# Side-chain changes in a minibinder against antitoxin HipB

The target was the antitoxin HipB from Pseudomonadota.

Target sequence: MSTIVRIPFQIGAAIRRQRKLKGLTQAQLGQKTGLRQATISQLEKGEGGAQLKTLTDVLSALNLELVIQERTTSPVSFEDIF

Starting binder sequence: HSPAERERIIRQIASLERLFERVDARFQQEPDEEIDERLIARLETIGSRLQALLDEAEKMFGSDDEIDRALDAALAQ

Predicted complex (target, then binder):
Amino acid sequence: MSTIVRIPFQIGAAIRRQRKLKGLTQAQLGQKTGLRQATISQLEKGEGGAQLKTLTDVLSALNLELVIQERTTSPVSFEDIF
Amino acid sequence: HSPAERERIIRQIASLERLFERVDARFQQEPDEEIDERLIARLETIGSRLQALLDEAEKMFGSDDEIDRALDAALAQ
């Protein structure tokens, strides 16, 4: 199941949720990824400045991946179709 | 930092995390451009407040492990 993300805090929240599900502290996740605990903390809060490599390394350690897709638009109305 | 202050900030964070999850769940389930814009604005507001509270909590607890345990207990209620 995928999650649509529009703001950084959604990504941070997903990382925190998955880390807790795997029973890891921020320090332990940092150890698995070669990152400091503070870096994991900043990422989980959605703070800017994270490198893409940092994000993808953390996601990989948690068995997560990014899917880039076009944003879905809602229909304007069915009368516009007719 | 007193135990009362630690408990208060944990309750605030837990409350906002529950709200964030409810708004995010609705955003994931209802594809409507106008409603989605309002939901995203709400998520931005809640997320900014959570970020500030989590920063404050890190100063009070000194470790993420203590914060995680306190939040787990609060969210289980």

All structures and effects described here were computed from predicted models of the binding interface, and none was measured.

## Helix 1 and the target's N-terminal segment

The first candidate changed binder Glu21 to Gly and Gln28 to Met, and was predicted to bind far more weakly than the starting design, which remained the template (the best design so far). No reliable placement on the target emerged. Glu21 had made no steady contact, whereas Gln28 had packed against target Thr3 and Ile4 and hydrogen-bonded to the Ile4 backbone. Met lacks the amide for that bond and Gly tends to loosen helices, so either could have contributed.

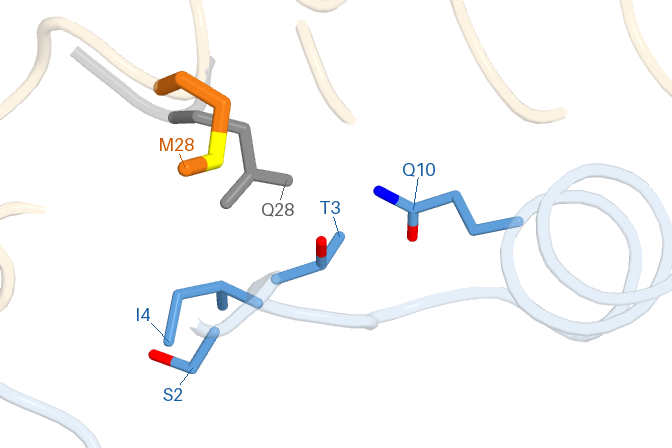
Binder Gln28 to Met, overlaid on the template's pose near target Thr3 and Ile4, with the old side chain gray, the new one orange and target residues blue. In every panel, a dashed line is a polar contact in that particular model; the description keeps to bonds found in a majority of the models.

Changing Gln28 to Asn alone greatly destabilized the modelled complex, leaving the binder's position uncertain. Asn keeps the amide but is one methylene shorter, which suggested that reach mattered against target Thr3 and Ile4.

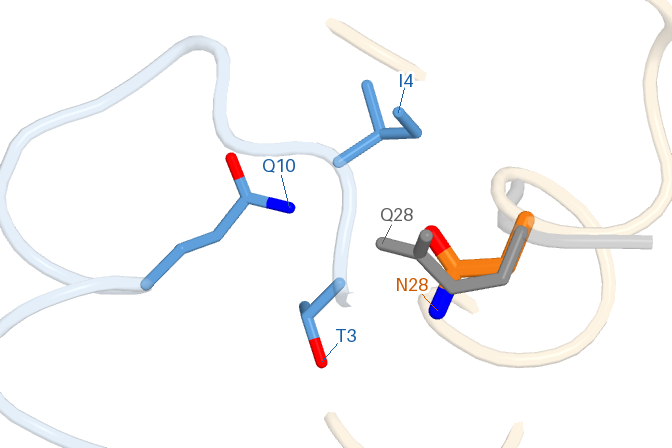
Binder Gln28 to Asn, overlaid on the template's pose near target Thr3, Ile4 and Gln10.

## The helix 1 and helix 2 face

Following Phe20 to Leu and Ile40 to Val, the complex was predicted to be less stable. Binder Phe20 had packed against target Phe9 and Gln10, and Ile40 against target Arg6. Both replacements are smaller and may have left gaps, although the model was too uncertain to show this.

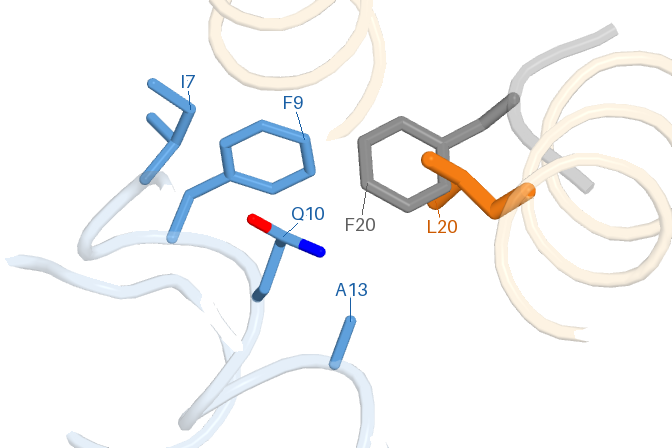
Binder Phe20 to Leu beside target Ile7, Phe9, Gln10 and Ala13.

In the variant combining Gly47 to Ile, Gln51 to Lys and Leu54 to Asp, the computed interaction was greatly weakened, with no dependable binding arrangement. Binder Gly47 had only grazed target Phe9. Gln51 had hydrogen-bonded to the backbone of target Lys45 and packed against target Glu47, while Leu54 lay against Lys45. Asp could in principle pair with that lysine, but offers little nonpolar surface for its long side chain.

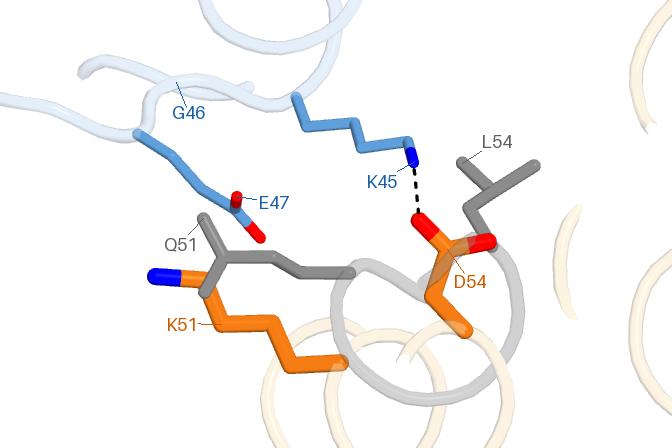
Binder Gln51 to Lys and Leu54 to Asp beside target Lys45, Gly46 and Glu47.

The candidate with Phe20 to Ile, Phe27 to Tyr and Leu43 to Val, modelled with the target, was seemingly a much weaker binder and could not be placed reliably. Binder Phe27 had packed against target Ile4 and Arg6, and Leu43 had brushed target Ile7 and Gln10. The ring facing target Phe9 was again removed, and both Ile and Val suit helices less well than Leu, but no single change could be blamed.

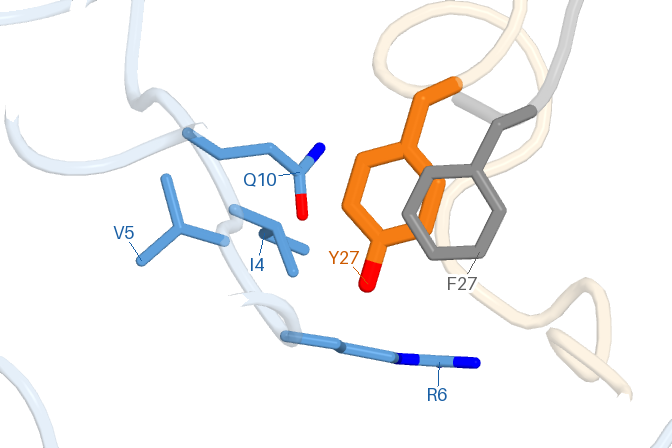
Binder Phe27 to Tyr beside target Ile4, Val5, Arg6 and Gln10.

## The start of helix 3

The predicted outcome of Asp64 to Pro was a strongly destabilized complex with no well-defined geometry. Binder Asp64 had made only glancing contact with target Gln26 and Gln37, so lost contacts explained little. Proline restricts the backbone and may have disturbed the way helix 3 began.

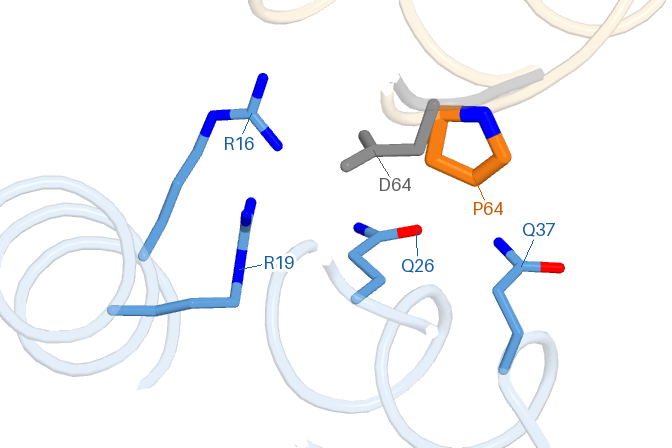
Binder Asp64 to Pro, overlaid on the template's pose near target Arg16, Arg19, Gln26 and Gln37.

## Helix 2 and the patch around target Phe9

After Glu33 to Ala and Leu50 to Gly, the computed complex was less stable, and its arrangement was unclear. Binder Glu33 had no lasting target contact, but Leu50 had packed against target Phe9. Gly removes that nonpolar side chain and makes the helix more flexible, so it was the likelier cause.

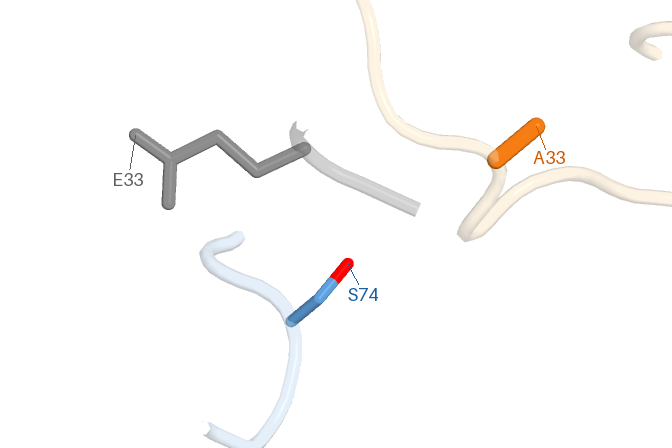
Binder Glu33 to Ala, overlaid on the template's pose near target Ser74.

With Phe20 to His, Gly47 to Ile and Leu50 to Trp, the predicted interaction was severely weakened. All three binder positions had bordered target Phe9. A more polar ring and two larger side chains may have mismatched this hydrophobic patch, although no trustworthy structure was obtained.

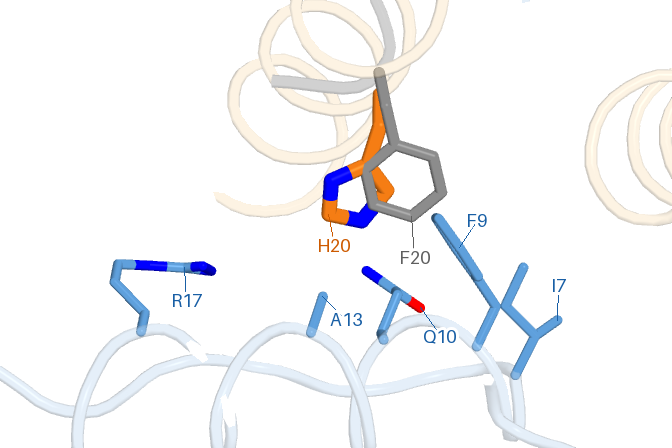
Binder Phe20 to His beside target Ile7, Phe9, Gln10, Ala13 and Arg17.

The variant carrying Gly47 to Thr and Leu54 to Ile appeared a far weaker binder in the model, which did not settle on a placement. The original binder residues had lain near target Phe9 and against target Lys45, respectively. Both replacements branch at the beta carbon, which may have strained helix 2 or altered its fit.

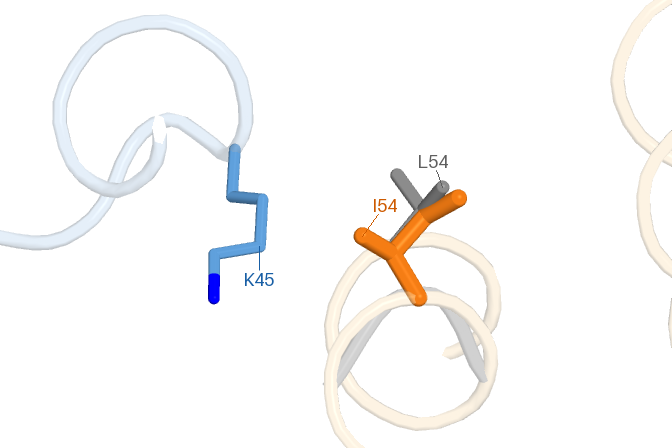
Binder Leu54 to Ile, overlaid on the template's pose near target Lys45.

## The first loop and its flanking helices

Changing Pro31 to Arg stabilized the predicted complex, and this candidate became the template. Binder Pro31, in the loop between helices 1 and 2, had just reached target Ser74. Arg brushed target Ile4, Thr72, Thr73 and Ser74 without forming a firm contact. Its longer reach or a freer loop may have helped, but these light contacts did not establish a cause.

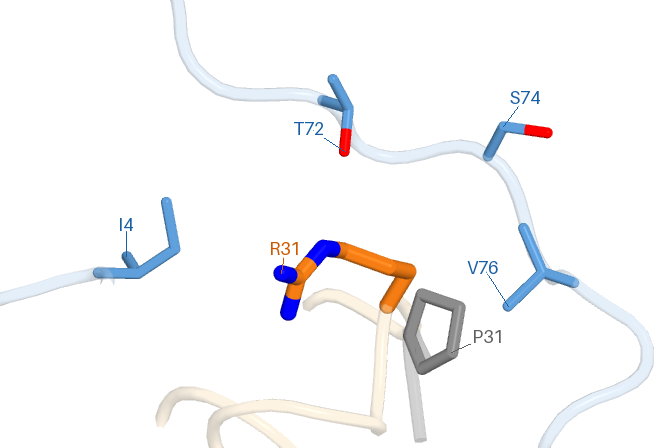
Binder Pro31 to Arg beside target Ile4, Thr72, Ser74 and Val76.

Following Asp36 to Gln and Gly47 to Ala, the modelled complex was more stable, and both changes were carried forward. Binder Asp36 had formed a salt bridge with target Arg6, whereas Gln only skimmed Arg6 and Thr73. Ala47 packed against target Phe9, which Gly had scarcely reached. A methyl group that adds packing and favors the helix plausibly outweighed the lost salt bridge, though the changes were not tested separately.

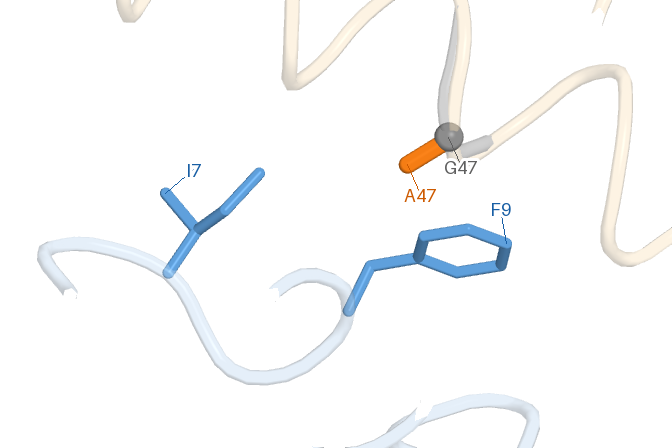
Binder Gly47 to Ala beside target Ile7 and Phe9.

When Gln28 to Asn was made on this template, the computed interaction was weakened. Binder Asn28 kept the packing against target Thr3 and the hydrogen bond to the Ile4 backbone, but lost the packing against Ile4. The amide alone was apparently insufficient, and the extra length of Gln seemed to let it do both jobs.

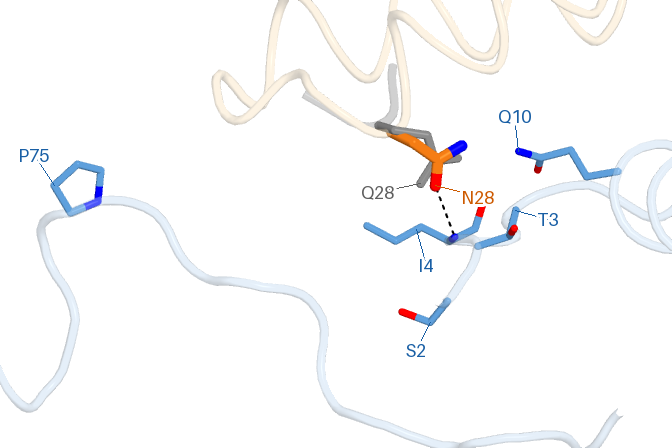
Binder Gln28 to Asn beside target Thr3, Ile4, Gln10 and Pro75.

## Contacts across the three helices

The candidate with Phe27 to Leu, Ile40 to Thr and Asp64 to Gly, modelled in the complex, was seemingly a stronger binder and became the template. Binder Leu27 gave up the ring's packing against target Ile4 and Arg6, while Thr40 still packed against Arg6. Gly64 lay loosely near target Gln26, Gln37 and Ser41.

The new contacts arose elsewhere: binder Gln36 hydrogen-bonded to target Arg6, and binder Asp65 packed against target Gln26 and hydrogen-bonded to its backbone. Smaller side chains and a flexible glycine may have let these neighbors settle closer, but the gain belonged to the three changes together.

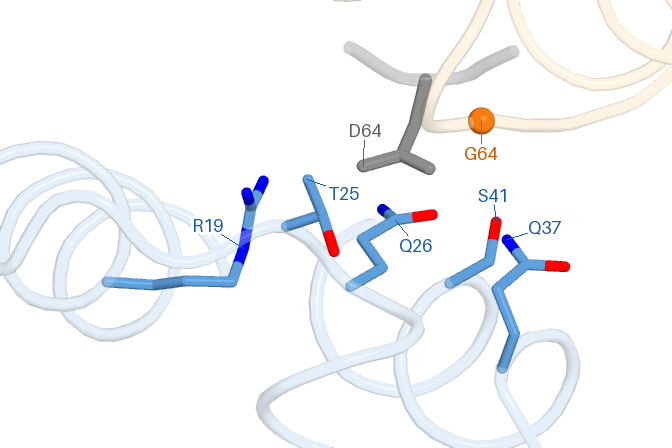
Binder Asp64 to Gly beside target Arg19, Thr25, Gln26, Gln37 and Ser41.

Glu37 to Asp with Ala47 to Val left the predicted stability essentially unchanged, and the template was retained. The salt bridge from binder position 37 moved from target Arg71 to Arg6. Val47 packed against target Ile7 as well as Phe9, but binder Phe20 lost its packing against Ile7, and binder Gln51 its packing against Phe9. The larger side chain seemed to redistribute contact with no net benefit.

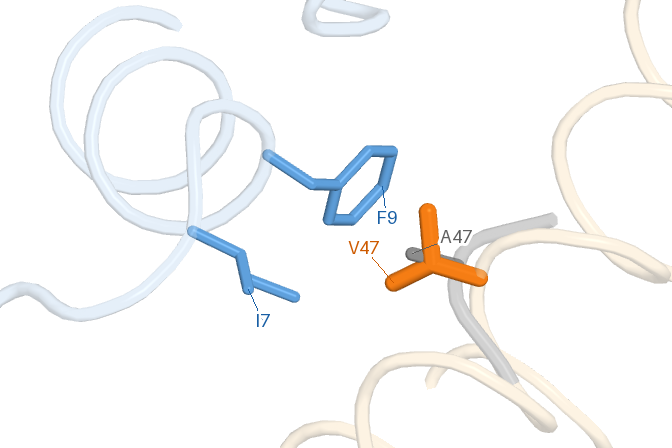
Binder Ala47 to Val beside target Ile7 and Phe9.

After Glu37 to Leu, Leu43 to Tyr and Glu44 to Leu, the complex was computed to be far less stable and could not be modelled with confidence. Binder Leu37 could not replace the salt bridge to target Arg71. Glu44 had packed against target Ile7, and Leu43 had lightly touched Ile7 and Gln10. Lost charge or crowding by the Tyr ring could have been responsible.

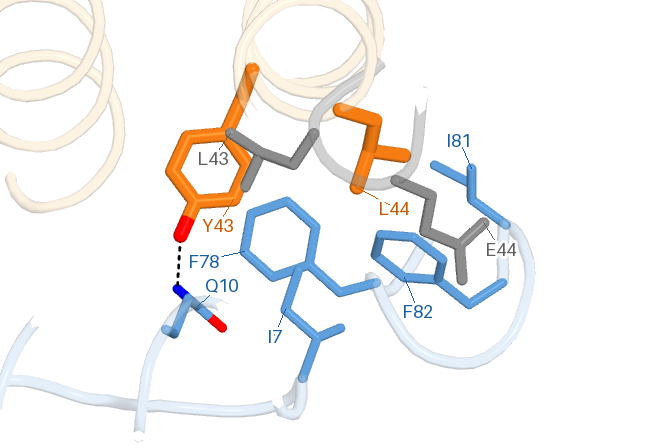
Binder Leu43 to Tyr and Glu44 to Leu beside target Ile7, Gln10, Phe78, Ile81 and Phe82.

In the variant with Gln28 to Arg, Glu44 to Ile and Glu58 to Gln, the modelled interaction was greatly weakened. Binder Arg28 still packed against target Ile4 but lost the backbone hydrogen bond and the packing against Thr3. Ile44 kept the contact with target Ile7, while binder Phe20 lost it. Neutral Gln58 gave up both the salt bridge to target Lys45 and the hydrogen bond to target Ser41. Binder Gln36 gained packing against target Arg6 and binder Glu37 a salt bridge to it, but these apparently did not compensate.

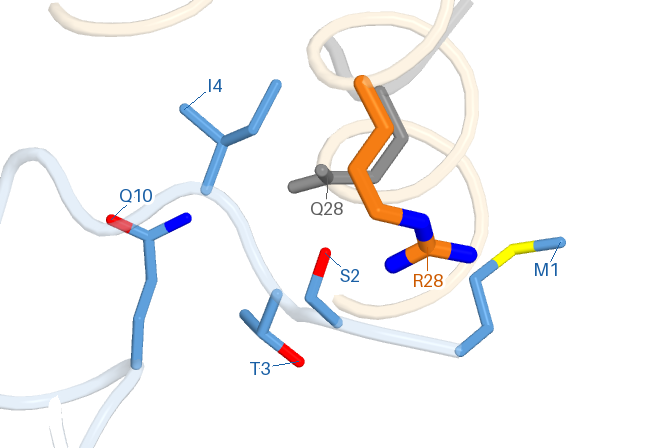
Binder Gln28 to Arg beside target Thr3, Ile4 and Gln10.

## The second loop and the helix 3 edge

The Ser63 to Leu variant was predicted to be a weaker binder. Binder Leu63 packed against target Gln37, which Ser had only grazed. Binder Glu17 also gained a salt bridge with target Arg16, and binder Asp65 a hydrogen bond to target Gln37. These gains did not explain the result, though a small polar residue may better suit the loop leading into helix 3.

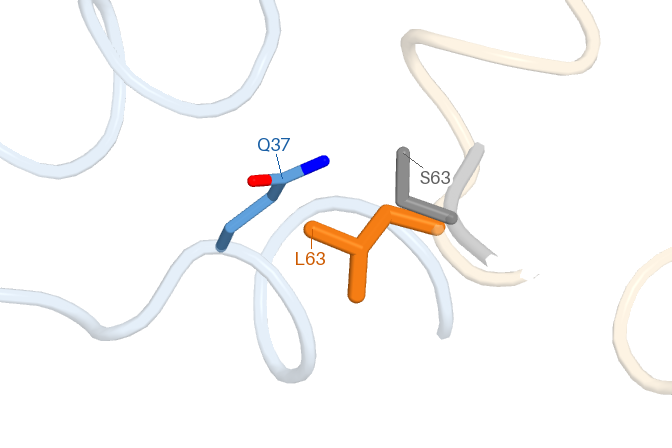
Binder Ser63 to Leu beside target Gln37.

Leu43 to Arg with Asp65 to Asn sharply destabilized the computed complex, and no credible arrangement was found. Binder Asp65 had packed against target Thr25 and Gln26 and hydrogen-bonded to the backbone of Gln26 and Ala27. Neutral Asn is a poorer acceptor for backbone NH groups, and Arg43 introduced a charge where Leu had approached target Ile7. Either may have been costly.

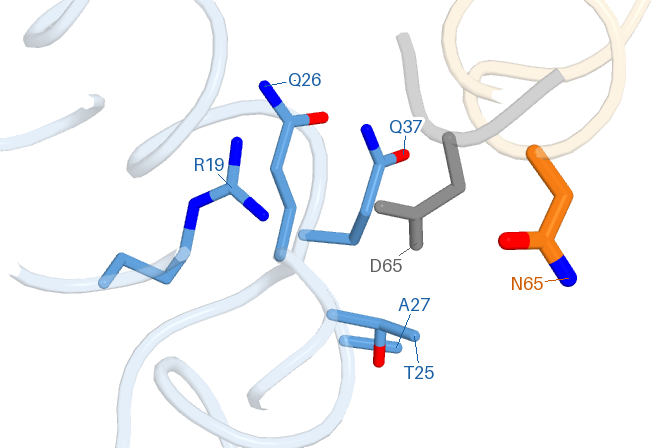
Binder Asp65 to Asn, overlaid on the template's pose near target Thr25, Gln26, Ala27 and Gln37.

## The overall interface

The best design carried Phe27 to Leu, Pro31 to Arg, Asp36 to Gln, Ile40 to Thr, Gly47 to Ala and Asp64 to Gly. It was predicted to bind far better than the starting design, with a confidently modelled interface.

Final binder sequence: HSPAERERIIRQIASLERLFERVDARLQQERDEEIQERLTARLETIASRLQALLDEAEKMFGSGDEIDRALDAALAQ

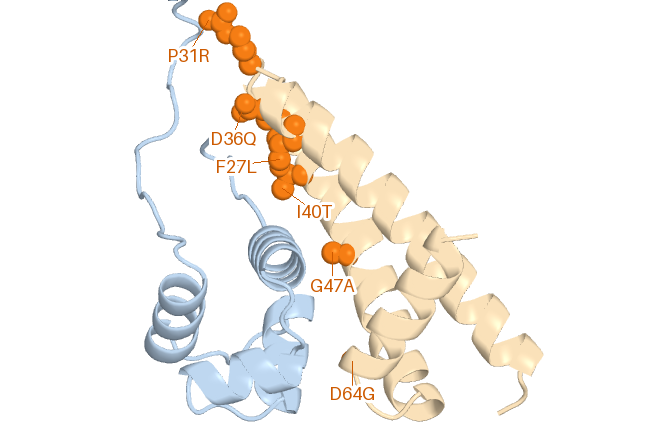
The whole final complex, with the target pale blue, the binder pale orange and side chains that differ from the start as orange spheres.

The predictions favored a closely fitted nonpolar surface around target Ile7 and Phe9, formed chiefly by binder Phe20, Ala47 and Leu50. Gln suited binder position 28, where it both packed against target Ile4 and bonded to its backbone. Binder Asp24 and Gln51 hydrogen-bonded to target Gln10 and the Lys45 backbone, while binder Gln36 and Thr40 engaged target Arg6.

Acidic binder residues met the target's positive charges in the favored model: Glu37 with Arg71, Asp55 and Glu58 with Lys45, Asp68 with Arg16 and Arg19, and Asp72 with Lys20. Binder Leu54 also packed against Lys45, and Asp65, following the flexible Gly64, bonded to the target backbone at Gln26 and Ala27.

Single changes argued against Asn at binder position 28, Leu at 63 and Pro at 64. Combined changes suggested, less directly, avoiding replacement of Phe20, Leu43, Leu50 or Leu54, and neutralization of Glu37, Glu58 or Asp65. Added bulk and extra contacts did not by themselves improve predicted binding.